# Reading a nanobody interface on a Streptomyces excisionase

The target is an excisionase from Streptomyces, possibly a single domain of it. Its binding site combines loop residues near the start of the chain with neighbouring helical surfaces.

Target sequence: MASTIAQPTLPKLDLVTYKEAKALFAETGHAVSESTMRRWMKEGGRVTVRMAGGVYVSFSDLLVAHGDWVAAAATIP

Starting nanobody (VHH): QLQLVESGGGLVQAGGSMRLSCAASRNIINFPMGWHRQAPGKQRELVAKIIYDLIRYADSVKGRFTISRDNTKNTVYLQMNSLKVEDTAVYYCAATDLITKEEYWGQGTQVTVSS

A model of the two together, with the target as the first chain:
């Protein structure tokens, strides 16, 4: 097995647009804007990929950020 | 580990229909799943994918192919209608683990469309 990969890439099945991710998260009851998700990825230093059809991002990365965001919103200072 | 086994390929006349199945060795509800194909001399291309309720198709197959999943059977399907000779390829089922980002691939099943 090649050591992890000769050419690191994001899995294609895991790639979504921010619009697609927004629709998926809306179904959870914890809707989030595209701009908020873009901020998460920028602040987290996460990779985005430009392809035909626009900018794609890892849905698994978005899931982690979304979960953290939901948990933070539930905390009362 | 996730194991994927494709079935349902074979020879079909142009204009015909065929259904591919991809049986998974465990629950797949939280795995992005999809079908890729590779024709001789060409690069492998994504044909269709499904992530929860999100479904996306390659432009070349929209309106002709339908991806679906039956989570109770741990199975993903590709219904292929109005088949064209250009659909001739080896079709691969694939899955991605949302936690580890690891990719899993089936062995492939040959689809041959004759005119």

Every structure and binding outcome here is computed from modelled complexes, and none is measured. Each variant is compared with its parent, the best design so far. Residues are numbered sequentially along each chain, not by an antibody scheme.

## 1. L98G

Binder L98, in CDR3, rests against target F59, S60 and L63. What happens when glycine removes its side chain?

Result: Computed binding goes down. G98 only grazes target S60, suggesting that leucine supplies useful nonpolar contact with this helix.

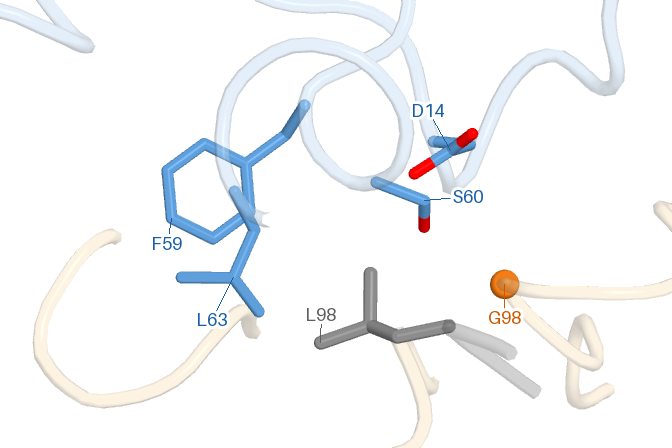
L98G near target D14, F59, S60 and L63, with the old side chain gray, the new residue orange and target residues blue. Dashes in these pictures mark polar contacts in a single prediction; some don't hold up in repeat predictions, and the text doesn't count them.

## 2. Y52R+R56Y

In CDR2, binder Y52 lies against target F59. Binder R56 forms a salt bridge with target E20 and hydrogen-bonds to target Y56 and the L15 backbone. Can the two trade side chains?

Result: Computed binding drops sharply, and no reliable pose emerges. Each swap may put unsuitable chemistry at its site, but their effects cannot be separated.

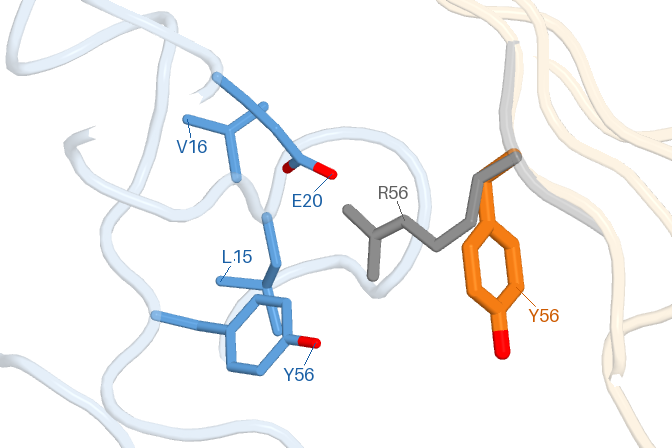
R56Y laid onto the parent's pose, near target L15, V16, E20 and Y56.

## 3. A95V

Binder A95, in CDR3, just brushes target L13. How does the slightly larger valine fare?

Result: Computed binding goes far down, leaving no trustworthy pose. So faint a contact does not explain this; valine's branching may disturb the base of CDR3.

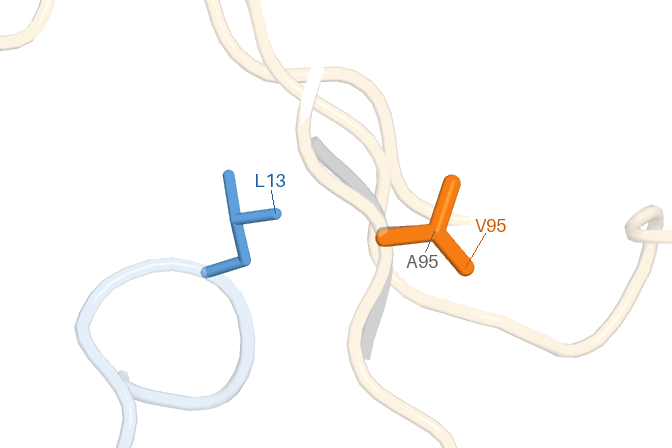
A95V laid onto the parent's pose, beside target L13.

## 4. T96E

Binder T96, in CDR3, scarcely reaches target L13 and D14. What does a longer, negatively charged glutamate do here?

Result: Computed binding goes up, and T96E is carried forward. E96 lies along target K12, L13 and D14 and hydrogen-bonds to the backbone of the last two. Binder L98, K101 and E103 also gain contacts. These gains apparently outweigh placing one acid near another, target D14.

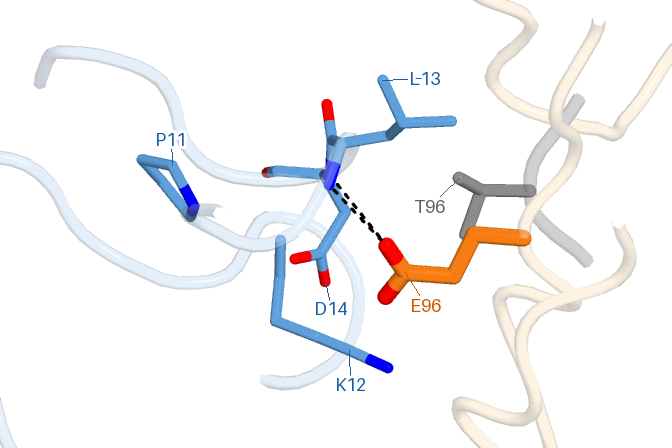
T96E beside target P11, K12, L13 and D14.

## 5. E103N

Binder E103, in CDR3, leans on target K12 and forms a salt bridge with it. Can neutral asparagine stand in?

Result: The swap lowers computed binding. N103 makes no lasting contact, and binder K101 loses its backbone hydrogen bond to target K12. The charge pair probably helps hold CDR3 against the target loop.

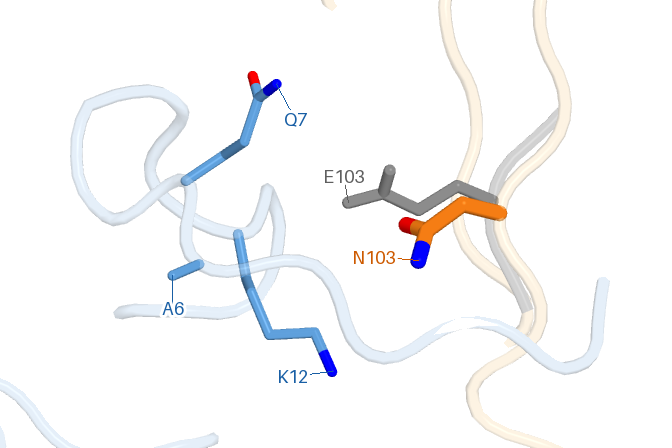
E103N with target A6, Q7 and K12.

## 6. I99Q

Binder I99, in CDR3, has no consistent contact with the target. Does polar glutamine make a difference?

Result: Computed binding holds about level, and the parent stays. Q99 merely skims target S60, so this side chain seems peripheral.

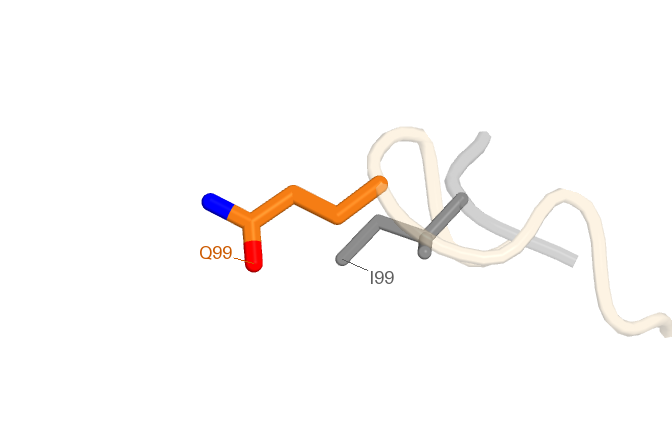
I99Q, with no target residue close enough to draw.

## 7. L98N+K101E

Binder L98 covers target F59, S60 and L63, while binder K101 contacts target K12 and S60 and pairs with D61. What follows from making the first polar and reversing the second's charge?

Result: Computed binding falls steeply, with no dependable pose. Lost hydrophobic contact and repulsion from target D61 are both plausible, but neither is tested alone.

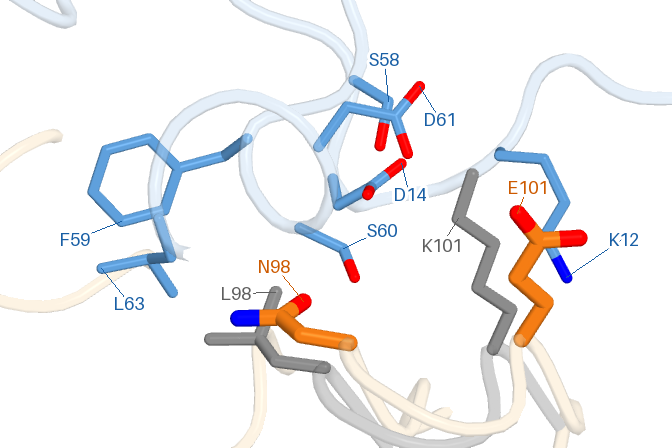
L98N+K101E laid onto the parent's pose, near target K12, F59, S60, D61 and L63.

## 8. D53S+E96F

Binder D53, in CDR2, sits near the like charge of target E27. Binder E96 bonds to the target loop's backbone but lies near acidic D14. How do serine and phenylalanine compare?

Result: Computed binding rises, and both swaps enter the parent. S53 hydrogen-bonds to target E27, and F96 lies against target L13 and D14. The pose shifts, bringing binder L46 onto target L10 and K12. Relieved repulsion and aromatic packing may both help, though neither swap can take sole credit.

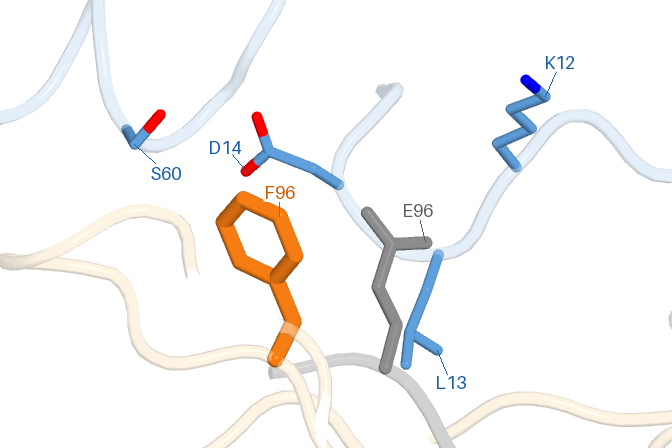
E96F among target K12, L13, D14 and S60.

## 9. F96V

Binder F96 spans target L13 and D14. Is valine, also hydrophobic but smaller, enough?

Result: Computed binding goes down. V96 keeps target L13 but no longer covers D14, which suggests that reach matters here as well as hydrophobicity.

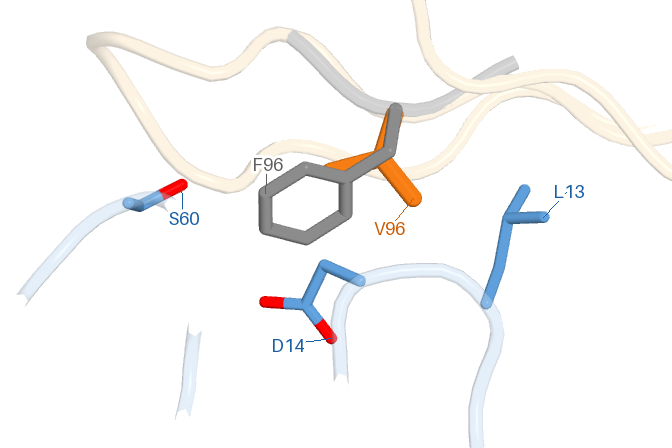
F96V near target L13, D14 and S60.

## 10. A94L+L98T

In CDR3, binder A94 hardly meets target L13, while binder L98 sits on target F59, S60 and L63. What if the first grows and the second shrinks?

Result: Computed binding is essentially unchanged, and neither swap is kept. L94 settles against target L13, while T98 retains target S60 and L63 but loses F59. A gain may offset a loss, or both may matter little.

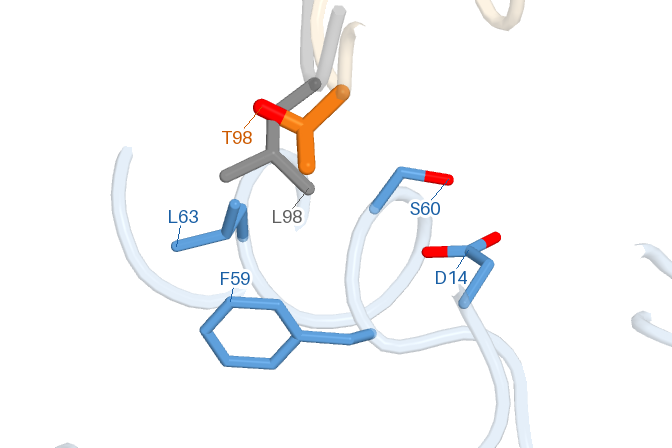
L98T near target D14, F59, S60 and L63.

## 11. Y57T+A95Y

Binder Y57, in CDR2, grazes target L10, and binder A95 grazes target L13. What comes of removing one aromatic ring and adding another?

Result: This pair brings computed binding down. T57 has no stable contact, and Y95 still only brushes target L13. Contacts rearrange elsewhere, with binder L98 leaving target F59, so the cost may be indirect.

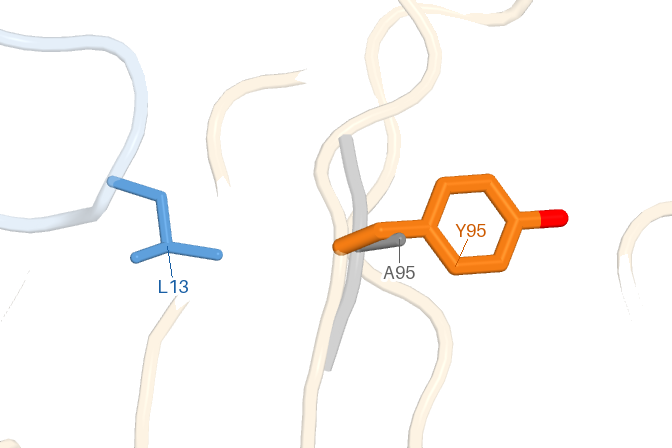
A95Y beside target L13.

## 12. G34V+K49V

Binder G34, in CDR1, lies at the edge of target L13. Binder K49, in CDR2, touches target L10 and L13 and hydrogen-bonds to the K12 and L15 backbone. Does valine suit these positions?

Result: Computed binding goes down heavily, and the pose becomes uncertain. Valine cannot reproduce lysine's side-chain hydrogen bonds, and it may crowd the space glycine leaves open. Either could be responsible.

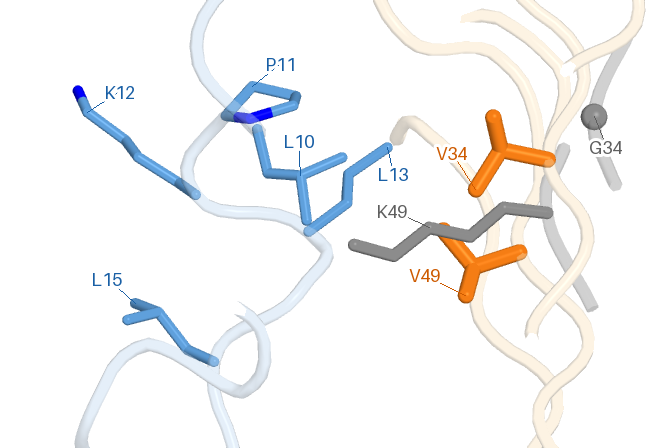
G34V+K49V with target L10, P11, K12, L13 and L15.

## 13. R56L

In this parent, binder R56 rests against target E20 and forms a salt bridge with it. How much does the charge matter when leucine takes over?

Result: Computed binding stays about the same, and the parent keeps arginine. L56 still contacts target E20, so the salt bridge appears dispensable here, perhaps because water weakens exposed charge pairs.

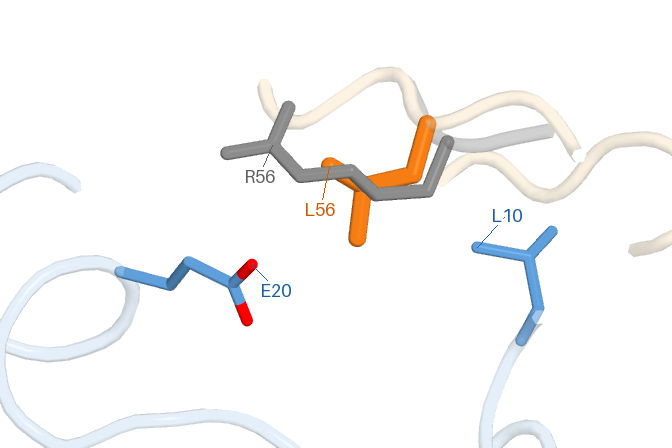
R56L near target L10 and E20.

## 14. S53H

Binder S53 hydrogen-bonds to target E27. What changes with the bulkier histidine?

Result: There is little movement in computed binding, and serine stays. H53 keeps the hydrogen bond and adds packing against target E27, while binder Y52 moves from target F59 to L24. The position seems to accept hydrogen-bond donors of different sizes.

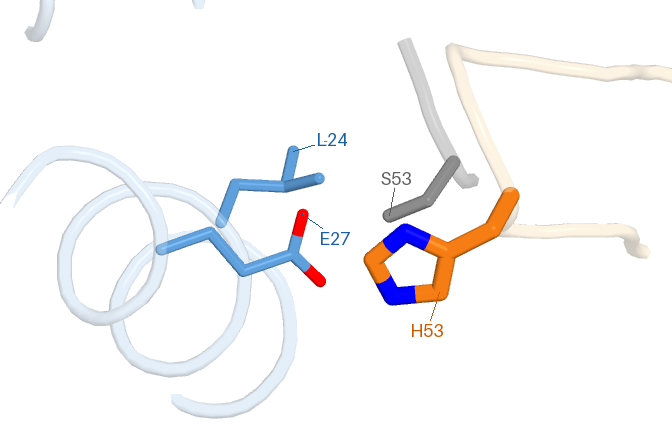
S53H beside target L24 and E27.

## 15. P32L

Binder P32, in CDR1, sits against target L13. How does a larger, more flexible leucine do?

Result: Computed binding goes down by a wide margin. L32 still touches target L13, but binder L46 and K49 lose target L10, and binder L98 loses target F59. The extra bulk may keep the rest of the interface from seating.

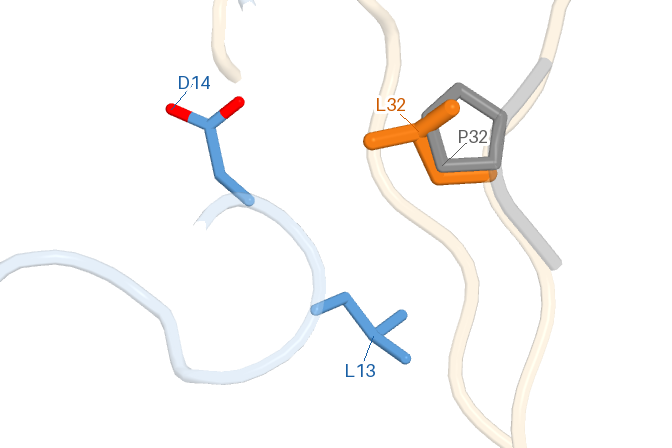
P32L beside target L13 and D14.

## 16. M33L+A95N

Binder M33, in CDR1, and binder A95 each make only glancing contact with target L13. What do leucine and asparagine bring?

Result: Computed binding declines. Both new residues remain marginal to target L13, yet the pose shifts and binder L46 and K49 lose target L10. These positions may shape the nanobody itself, though the contacts do not settle the cause.

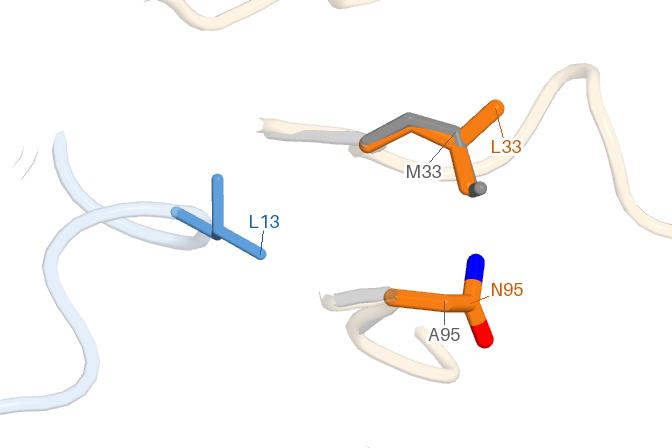
M33L+A95N near target L13, with the parent laid onto the new pose.

## 17. S53G+F96T

Binder S53 bonds to target E27, and binder F96 covers target L13 and D14. What happens with glycine at the first and the original threonine at the second?

Result: A large fall in computed binding follows. The pose shifts, G53 makes no persistent contact, and T96 scarcely reaches target L13. Weakening two separate anchors together probably explains the size of the drop.

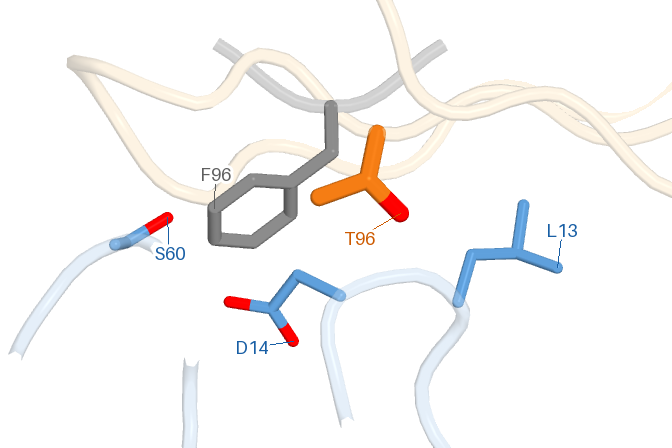
F96T near target L13, D14 and S60.

## 18. P32A

The ring of binder P32 meets target L13. What if alanine leaves just a methyl group there?

Result: Computed binding goes up, and P32A is kept. A32 still contacts target L13 in a shifted pose. Binder H36 now meets that leucine too, and binder K49 hydrogen-bonds to its backbone. Binder R44 takes over target L10 from binder L46 and K49. Given leucine's poor showing here, a small side chain probably lets the target loop seat better, though a freer backbone may also help.

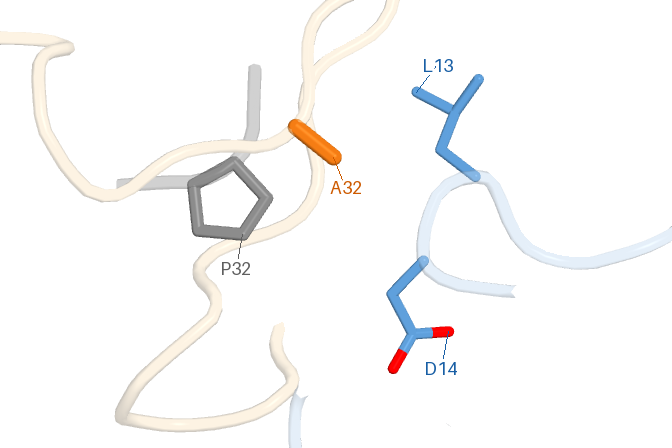
P32A beside target L13 and D14.

## What this target wants from a binder

The best design is variant 18, which carries P32A+D53S+T96F relative to the start. Its computed binding is far higher, and its interface is predicted with confidence.

Final sequence: QLQLVESGGGLVQAGGSMRLSCAASRNIINFAMGWHRQAPGKQRELVAKIIYSLIRYADSVKGRFTISRDNTKNTVYLQMNSLKVEDTAVYYCAAFDLITKEEYWGQGTQVTVSS

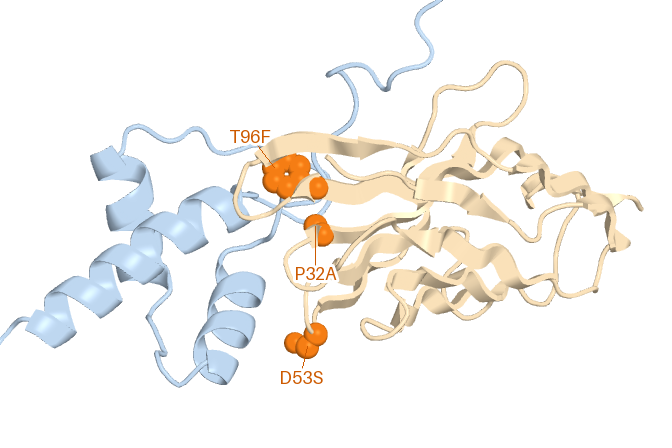
The final complex, with the target pale blue, the binder pale orange and the side chains that differ from the start as orange spheres.

The predictions favor a binder that surrounds target L13, here with A32, H36, K49 and F96. Binder position 32 does best small, while position 96 needs enough reach to lie along target L13 and D14. Binder K49 supplies hydrogen bonds to the loop's backbone, although it is never swapped alone. Nearby, acidic binder E103 pairs with target K12, and framework residues R44 and W105 cover target L10.

On the helices, the models favor nonpolar cover for target F59 and L63, provided by binder I51, Y52 and L98. They also favor a hydrogen-bond donor, serine or histidine, at binder position 53 opposite target E27. Binder K101 pairs with target D61, and binder L54 rests on target E20 and L24. Binder position 56 accepts arginine or leucine, and position 99 isoleucine or glutamine.

The predictions argue against a bulky residue at binder position 32, a short branched one at 96, glycine at 98 and loss of the acid at 103. They also favor keeping binder A95: it hardly contacts the target, yet every variant that replaces it, alone or in a pair, lowers computed binding.